The target is a peptidase inhibitor of family I36, from Streptomycetaceae.

Target sequence: MFTLKRIVVTAAATVAMTVGIANTASAFEINDYASSDDTCGVTGWSNYGDTFRFMDLCKDGRGVRLEYTTPTMGLASTSDGKHYHDYTGGYTGYTYTGAFDRDFAEGACFFFRTGLEDNGSYISGTYGSWQLACA

Starting minibinder sequence: DEEDFIDELFDKILDQVKEQLKKYGIDLEFDDESKLEKVRKRLKEEGEAFMVTNDGKFLLLMKLEGDRINIDVLGPFRVFTFEFEIEED

A model of the two together, with the target as the first chain:
């Protein structure tokens, strides 16, 4: 039988982290995350610079597929037009990589989700849930 | 083997993370049990697992290090770090 012996909780303020650590600064810039259904791929959206960033978290040769809808100043819908981008740079671990910059109108909103791809083709059943994001 | 405490403690560890973050006004919500099971299995088998909260605002990074589990909770402008030390009876 196992028990929890000790719990340590640490919270970090954004100002100190932004100044001191580049990887932490990148994490603080991400506004919205979406993961593939099996948690092997993650895409993060940052409205600072209008950038998608990627993590490939499984060592299985599959890439990470971003799907996003056309940004709109009106009410965003998952039925809006679709755009795709694949990150194929390989396993990253928990470090973000692969910036994919967009020029979206300020205040425009869209849905995005993350799935997996193999050799340019979406792998069936790998999309996670849609996430709403705004520029 | 060193991963057996994951089978016993995973839900309790997540409950502690949720309870502690409530003190900061953060209510973490996750998907259904089948997604949590995939995360637990990956942590046990690979020593490293990740999950995104239902609202897409937080990413949890989980690492198994011997008799310790580290969980970083990354969100807008905030990082919380949890370290759990395990004792075998």
């Amino acid at each position: 039988m196992f028990t929890l012996k000790r719990i340590v909780v640490t919270a970090a303020a954004t100002v100190a982290m932004t100044v001191g650590i580049a990887n932490t600064a990148s994490a603080f810039e991400i506004n919205d995350y979406a993961s593939s259904d099996d948690t092997c791929g993650v895409t993060g959206w940052s409205n600072y610079g209008d950038t998608f960033r990627f993590m490939d978290l499984c060592k299985d040769g599959r890439g990470v597929r971003l799907e996003y809808t056309t940004p709109t100043m009106g009410l965003a819908s998952t039925s809006d037009g679709k755009h795709y981008h694949d990150y194929t740079g390989g396993y990253t671990g928990y470090t973000y990589t692969g910036a994919f910059d967009r020029d979206f109108a300020e205040g425009a909103c869209f849905f995005f989700r993350t799935g997996l791809e193999d050799n340019g083709s979406y792998i069936s059943g790998t999309y996670g849930s849609w996430q709403l994001a705004c520029a | 083997d060193e991963e057996d405490f994951i089978d016993e403690l995973f839900d309790k560890i997540l409950d502690q993370v949720k309870e502690q973050l409530k003190k900061y006004g953060i209510d973490l919500e996750f998907d259904d049990e089948s997604k949590l099971e995939k995360v637990r299995k990956r942590l046990k088998e690979e020593g490293e697992a990740f999950m995104v909260t239902n609202d897409g605002k937080f990413l949890l990074l989980m690492k198994l290090e011997g008799d310790r589990i580290n969980i970083d909770v990354l969100g807008p402008f905030r990082v919380f770090t949890f370290e759990f030390e395990i004792e075998e009876d």

Every structure and outcome described here was computed, and none rests on a binding measurement.

## Mutant 1: positions 50 and 54

Phe50→Arg/Asn54→Asp was predicted to be very harmful. In the binder's first strand, Phe50 had rested against target Leu57, while Asn54, in the following loop, had grazed target Gln131. The mutant could not be placed reliably on the target. A charge facing a hydrophobic patch may have been costly, but the two swaps were not tested separately.

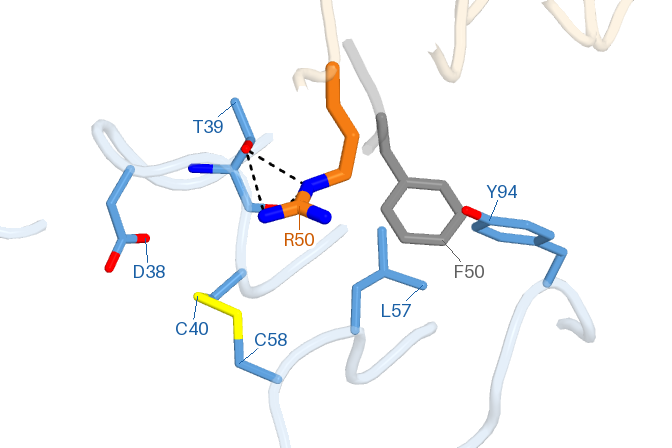
Phe50→Arg near target Thr39, Cys40, Leu57 and Tyr94, with the old side chain gray, the new one orange and target residues blue. Throughout, dashed lines are the polar contacts of just the one model drawn; some don't hold up in repeat predictions, and the text doesn't count them.

## Mutant 2: positions 8 and 80

Glu8→Asp/Phe80→Leu scored level with the starting design, which remained the current lead. In the binder's first helix, the shorter Asp8 still touched target Phe2 but lost the hydrogen bond to its backbone. Leu80, in the fourth strand, covered target Ala11 as phenylalanine had. Neither that bond nor the aromatic ring appeared essential.

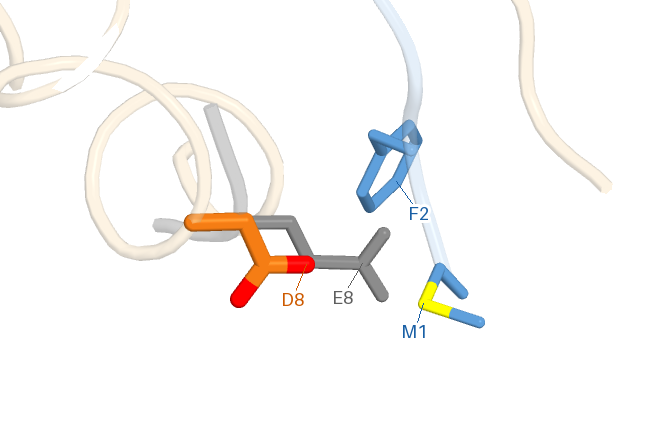
Glu8→Asp beside target Met1 and Phe2.

## Mutant 3: positions 8 and 42

Glu8→Val/Arg42→Tyr was predicted to be harmless, with no gain. Val8 gave up most of the contact with target Phe2. In the binder's second helix, Tyr42 lay against target Cys40, whereas arginine had touched target Cys58 and hydrogen-bonded to the backbone of target Asp38. A new salt bridge between binder Glu48 and target Lys59 may have offset the losses.

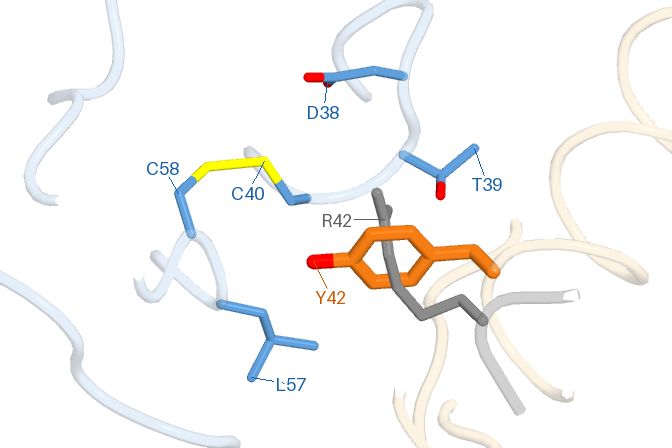
Arg42→Tyr near target Asp38, Cys40 and Cys58.

## Mutant 4: positions 42 and 53

With Arg42→Glu/Thr53→Asp, the modelled interface deteriorated sharply, and no dependable binding arrangement emerged. Binder Arg42 had reached the backbone of target Asp38, and loop residue Thr53 had brushed target Gln131. Since tyrosine had been tolerated at 42, repulsion from the acidic target loop seemed a likelier cause than loss of arginine alone, although Asp53 could also have been responsible.

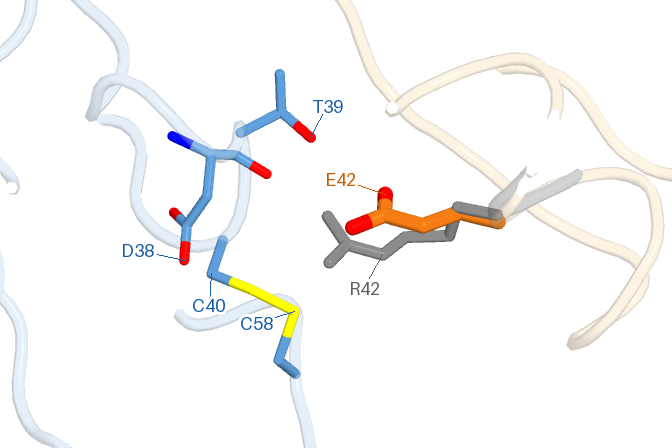
Arg42→Glu, laid onto the earlier design's pose, near target Asp38, Thr39, Cys40 and Cys58.

## Mutant 5: positions 78 and 79

Arg78→Lys/Val79→Gln left the modelled interaction essentially unchanged. In the binder's fourth strand, Lys78 was as peripheral as arginine had been. Gln79 lost valine's contact with target Phe28 but kept the main-chain hydrogen bond to target Ala12. Strands pair through their backbones, which probably explained the tolerance.

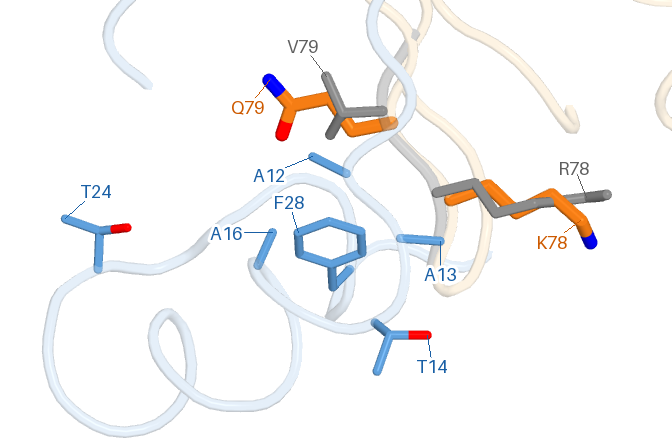
Val79→Gln and Arg78→Lys near target Ala12, Thr14 and Phe28.

## Mutant 6: positions 53 and 80

Thr53→Lys/Phe80→Tyr was predicted to bind worse. Binder Lys53 lost threonine's faint contact with target Gln131, while Tyr80 stayed on target Ala11. Binder Leu74 and Val79 parted from target Ala27 and Phe28, but that had also happened harmlessly in mutant 2, so the contacts did not explain the decline.

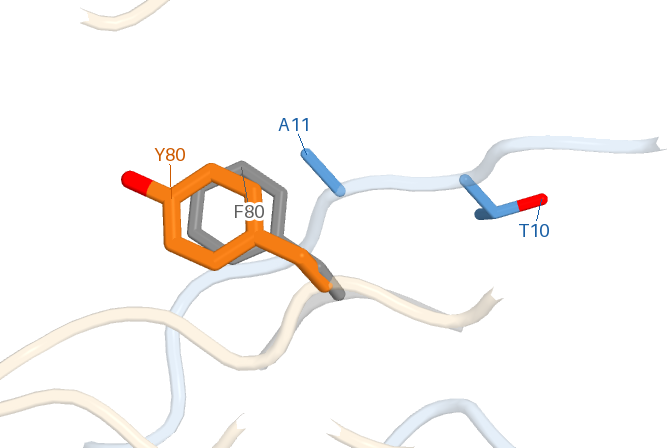
Phe80→Tyr beside target Thr10 and Ala11.

## Mutant 7: positions 83 and 86

Glu83→Phe/Ile86→Tyr made no appreciable difference to the prediction. Binder Phe83 preserved the strand's backbone bond to target Val8 and added side-chain contact with it. In the binder's tail, Tyr86 took over isoleucine's place against target Phe2. Extra aromatic surface here apparently offered little.

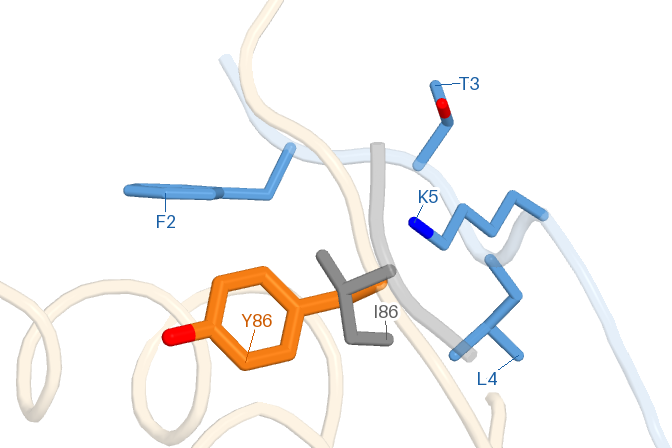
Ile86→Tyr near target Phe2, Thr3, Leu4 and Lys5.

## Mutant 8: positions 83 and 85

Glu83→Asp/Glu85→Lys scored about the same as the current lead, although the binding arrangement changed. The backbone partner of binder residue 83 moved from target Val8 to Ala12, and that of residue 85 from target Lys5 and Arg6 to Thr10. The binder's first helix also lost contacts with target Phe2. The target's N-terminal segment thus seemed able to pair in more than one register.

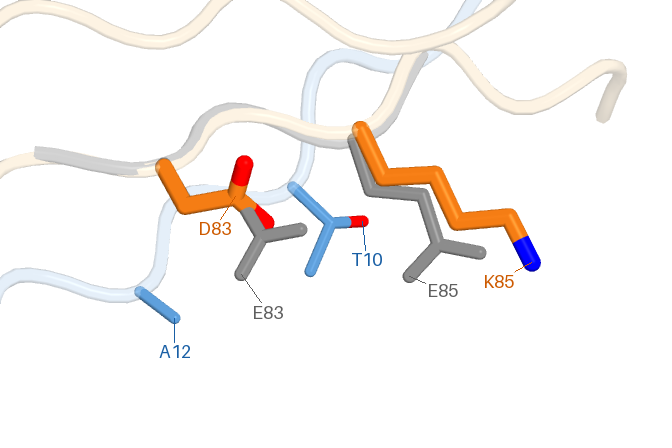
Glu85→Lys and Glu83→Asp near target Thr10 and Ala12, with the old binder laid onto the new pose.

## Mutant 9: positions 52 and 81

Val52→Met/Thr81→Trp scored far below the current lead and yielded no credible complex. In the binder's first strand, Val52 had nestled against target Tyr33 and Ser35, while Thr81 had paired with the backbone of target Thr10. Both swaps replaced a compact, β-branched residue with a larger one, so either crowding or poorer strand formation could have contributed.

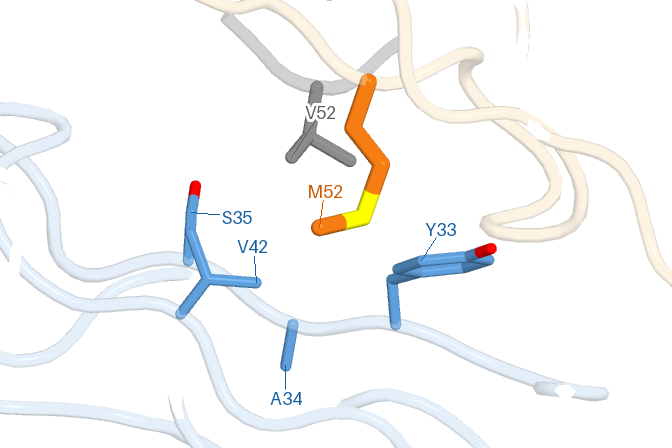
Val52→Met near target Tyr33, Ala34, Ser35 and Val42.

## Mutant 10: positions 35 and 88

Lys35→Arg/Glu88→Ser was predicted to be neutral. In the binder's second helix, Arg35 formed a salt bridge with target Asp37, which lysine had only skimmed. Ser88 maintained the tail's contact with target Phe2. Exposed salt bridges compete with water, perhaps the reason this one brought no evident benefit.

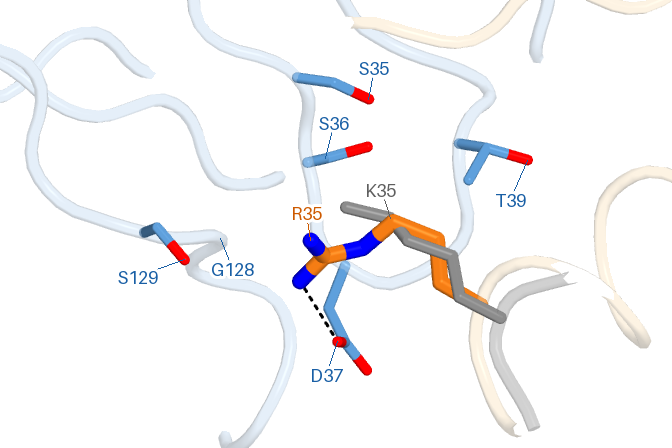
Lys35→Arg near target Ser35, Ser36, Asp37 and Thr39.

## Mutant 11: positions 76 and 77

With Pro76→Ser/Phe77→Lys, the modelled interface improved. In the loop before the binder's fourth strand, Pro76 had hardly reached target Ile30 and Asn31, and Phe77 had leaned on target Thr14. Both new residues hydrogen-bonded to that threonine through their backbones, as did binder Gly75. Farther away, binder Ala49 gained a backbone bond to target Tyr94.

Proline restricts the backbone and lacks an amide hydrogen, so its removal may have freed the loop to make these bonds, though neither swap was isolated. Both were carried forward, and this mutant became the current lead.

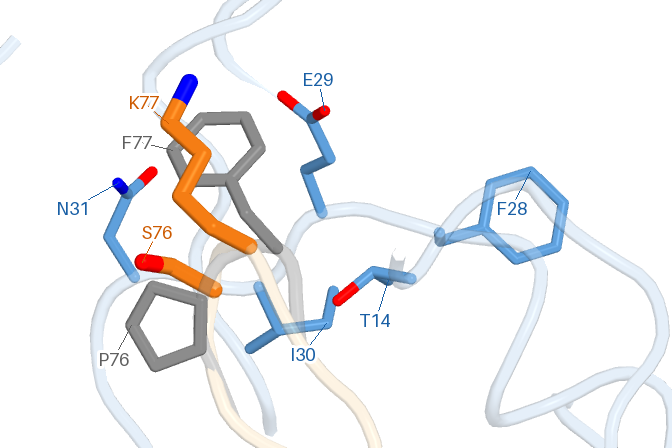
Phe77→Lys and Pro76→Ser near target Thr14, Glu29, Ile30 and Asn31.

## Mutant 12: positions 48 and 83

The modelled interaction got weaker with Glu48→Trp/Glu83→Trp. In the binder's first strand, Glu48 had hydrogen-bonded to target Tyr91 and touched target Tyr94. Tryptophan turned to target Leu57 instead, and neighboring binder Ala49 lost its bond to target Tyr94. Binder Trp83 retained its backbone pairing with target Val8. As position 83 had already accepted an aromatic residue, the swap at 48 was the likelier cause.

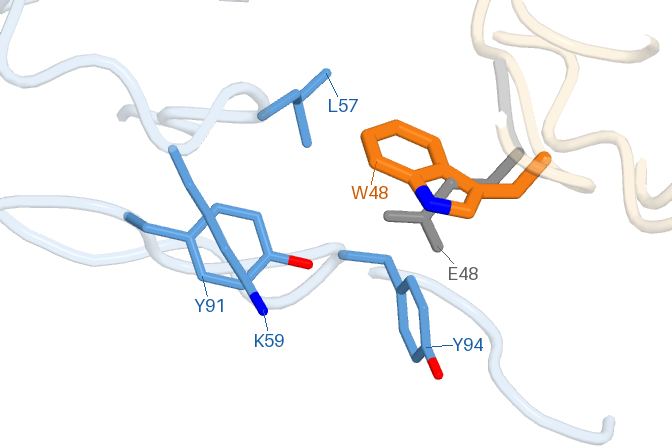
Glu48→Trp near target Leu57, Lys59, Tyr91 and Tyr94.

## Mutant 13: positions 74 and 78

Leu74→Phe/Arg78→Glu was predicted to be harmless but was not adopted. The complex rearranged, with residue 74 in the binder's third strand leaving target Ala25 and Ser26 for Tyr94. Binder Glu78 lacked the backbone bond that Arg78 had made to target Thr14. The new aromatic contact may have compensated, or the lost contacts may have mattered little.

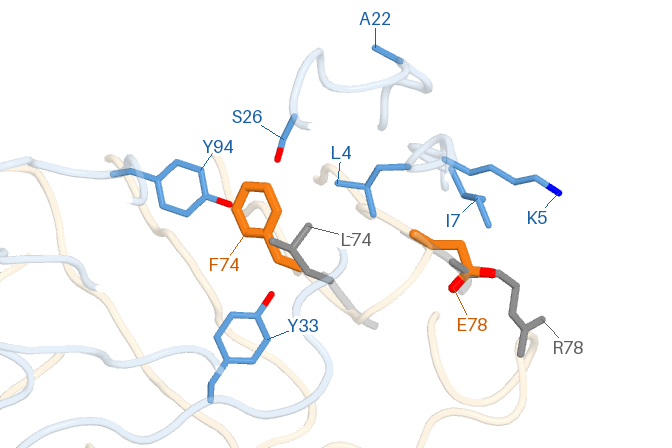
Leu74→Phe and Arg78→Glu, with target Ser26, Tyr33 and Tyr94 among the residues drawn.

## Mutant 14: positions 55 and 88

Asp55→Val/Glu88→Ala scored below the current lead. Binder loop residue 55 went from a glancing contact with target Gln131 to a backbone hydrogen bond with it. However, binder Ala88 left target Phe2 and lay loosely near target Ala12 and Ala13, while binder Gly75 exchanged target Thr14 for Tyr33. With gains and losses mixed, the contacts gave no clear explanation.

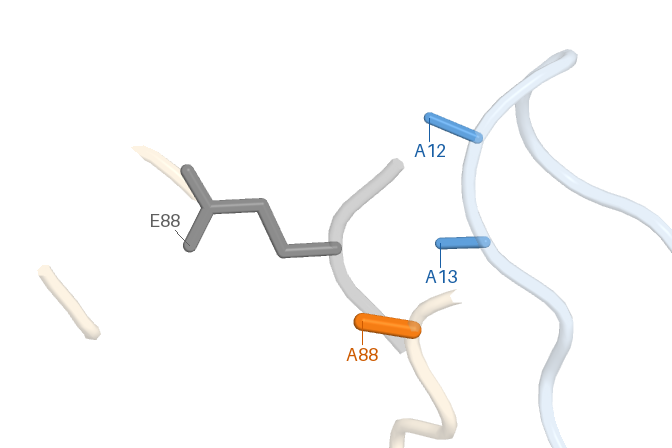
Glu88→Ala near target Ala12 and Ala13, with the old binder laid onto the new pose.

## Mutant 15: positions 77 and 84

Lys77→Glu/Phe84→Leu was predicted to bind about as well as the current lead. The arrangement changed again: binder Glu77 lacked lysine's backbone bonds to target Thr14, and residue 84 in the fourth strand moved from target Leu4 and Ile7 to Ala11. Tolerance of this charge reversal suggested that a positive charge at 77 was not essential.

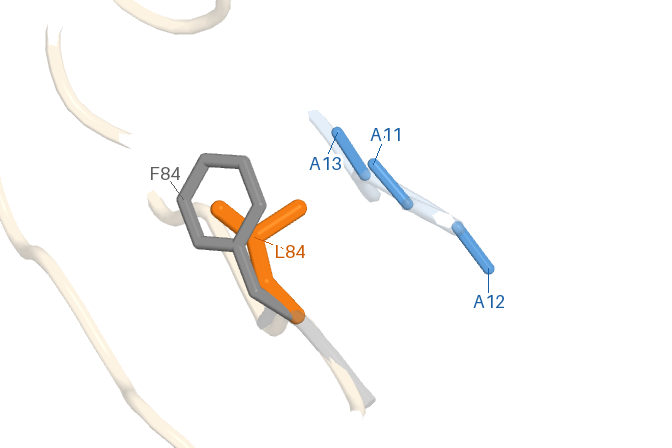
Phe84→Leu near target Ala11, Ala12 and Ala13, with the old binder laid onto the new pose.

## Mutant 16: positions 56 and 89

Gly56→His/Asp89→Leu was predicted to be harmful. In the loop between the binder's first two strands, His56 kept glycine's backbone bond to target Tyr33, added another bond to it, and touched target Ser129 and Gln131. Binder Leu89 moved from target Met1 to Ala12 and Ala13 as the complex rearranged. Glycine permits backbone angles that strain other residues, a cost the added contacts may not have repaid.

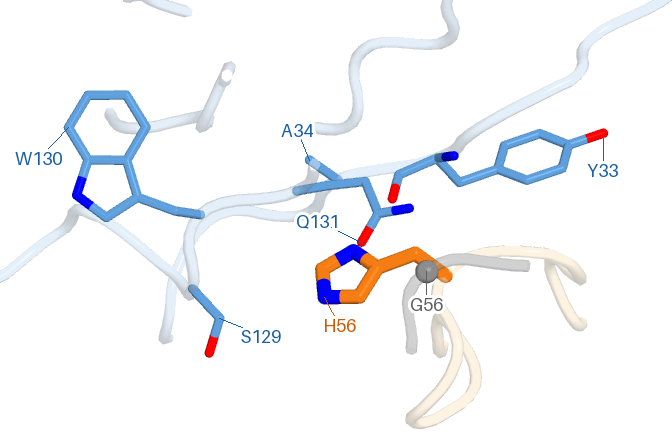
Gly56→His near target Tyr33, Ser129 and Gln131.

## Mutant 17: positions 62 and 77

The modelled interface deteriorated severely with Met62→Lys/Lys77→His, leaving no trustworthy placement of the binder. Its second strand had bonded to target Tyr94 through the backbone of Met62, and its Lys77 had bonded to target Thr14. Position 77 had accommodated phenylalanine, lysine and glutamate, so suspicion fell on Lys62, whose charge might have disturbed the binder's own hydrophobic packing.

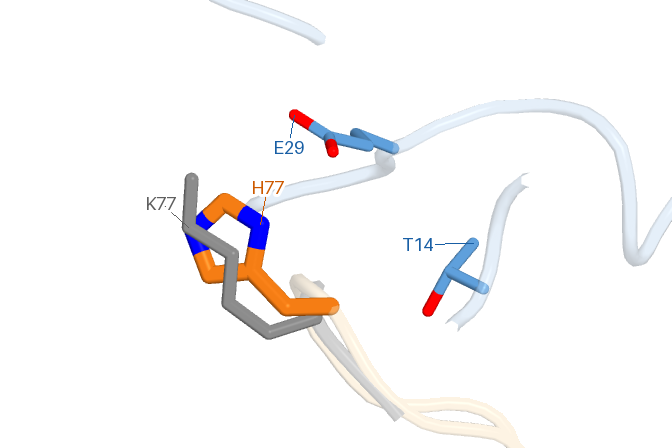
Lys77→His, laid onto the earlier design's pose, near target Thr14 and Glu29.

## Mutant 18: positions 9 and 50

Leu9→Glu/Phe50→Pro was predicted to be helpful. In the binder's first helix, Glu9 gave up leucine's contacts with target Phe2 and Thr3. Pro50 kept phenylalanine's contacts with target Thr39, Val42 and Leu57, but not those with Cys40, Gly41 and Met55. Nearby, binder Lys38, Arg42 and Val52 gained contacts with target Asp37, Cys40 and Ala34, respectively, although binder Gly75 and Ser76 lost their bonds to target Thr14.

A smaller nonpolar ring may have let the neighboring residues settle closer, but a contribution from Glu9 could not be excluded. Both swaps were kept in the new current lead.

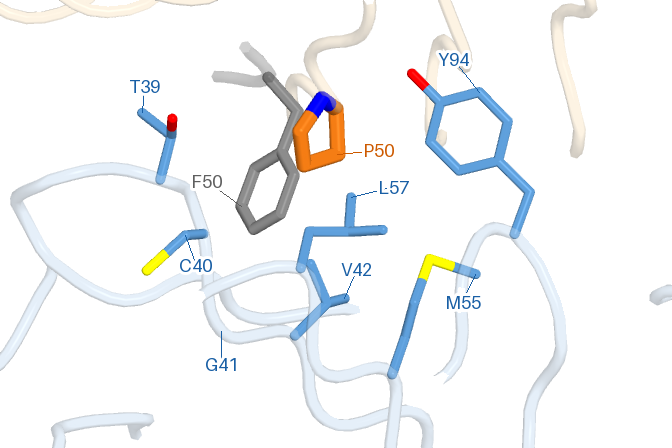
Phe50→Pro near target Thr39, Val42, Met55 and Leu57.

## Mutant 19: positions 56 and 85

Gly56→Ala/Glu85→Gln made the modelled interaction weaker and shifted the binder. Its Ala56 preserved the backbone bond to target Tyr33 but merely touched target Gln131, to which glycine had hydrogen-bonded. Binder residue 85 had no lasting target contact before or after. Together with mutant 16, this suggested that even a small side chain was unwelcome at 56.

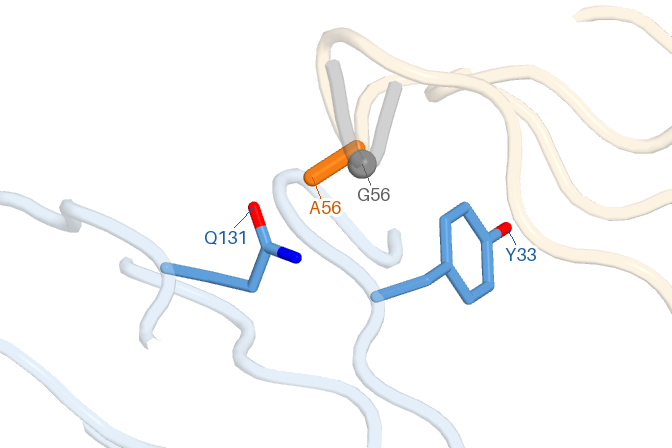
Gly56→Ala beside target Tyr33 and Gln131.

## The final design

Mutant 18 was the best design overall. Carrying Leu9→Glu/Phe50→Pro/Pro76→Ser/Phe77→Lys, it was predicted to bind far better than the starting design, through a confidently modelled interface.

Final sequence: DEEDFIDEEFDKILDQVKEQLKKYGIDLEFDDESKLEKVRKRLKEEGEAPMVTNDGKFLLLMKLEGDRINIDVLGSKRVFTFEFEIEED

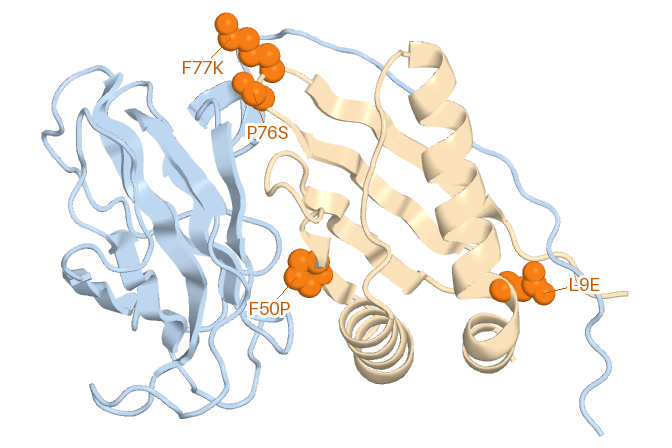
The whole final complex, with the target pale blue, the binder pale orange and the side chains that differ from the start as orange spheres.

## What this target wants from a binder

The predictions favored an interface built on the binder's first two strands, with compact nonpolar residues at its center. Binder Pro50 met target Thr39, Val42 and Leu57, and Val52 met target Tyr33, Ala34 and Ser35. Binder Leu59 and Leu61, never varied, covered target Tyr33, Tyr96, Met55 and Tyr94. Glycine was preferred at binder position 56, where the backbone bonded to target Tyr33 and Gln131.

Around this center, the favored design matched the target's charges. Binder Lys38, Lys57 and Lys77 paired with target Asp37, Asp32 and Glu29, while binder Glu46 and Glu48 paired with target Lys59. Glu48 also bonded to target Tyr91. The binder's 76–77 loop did better with polar residues replacing proline and phenylalanine, whereas contacts with the target's N-terminal segment were changeable and often dispensable.

The predictions argued against charged residues at binder positions 50, 53 and 62, acids at 42 and 54, greater bulk at 48, 52 and 81, and any side chain at 56. Each warning came from paired swaps, so the blame assigned to any one position remained an inference.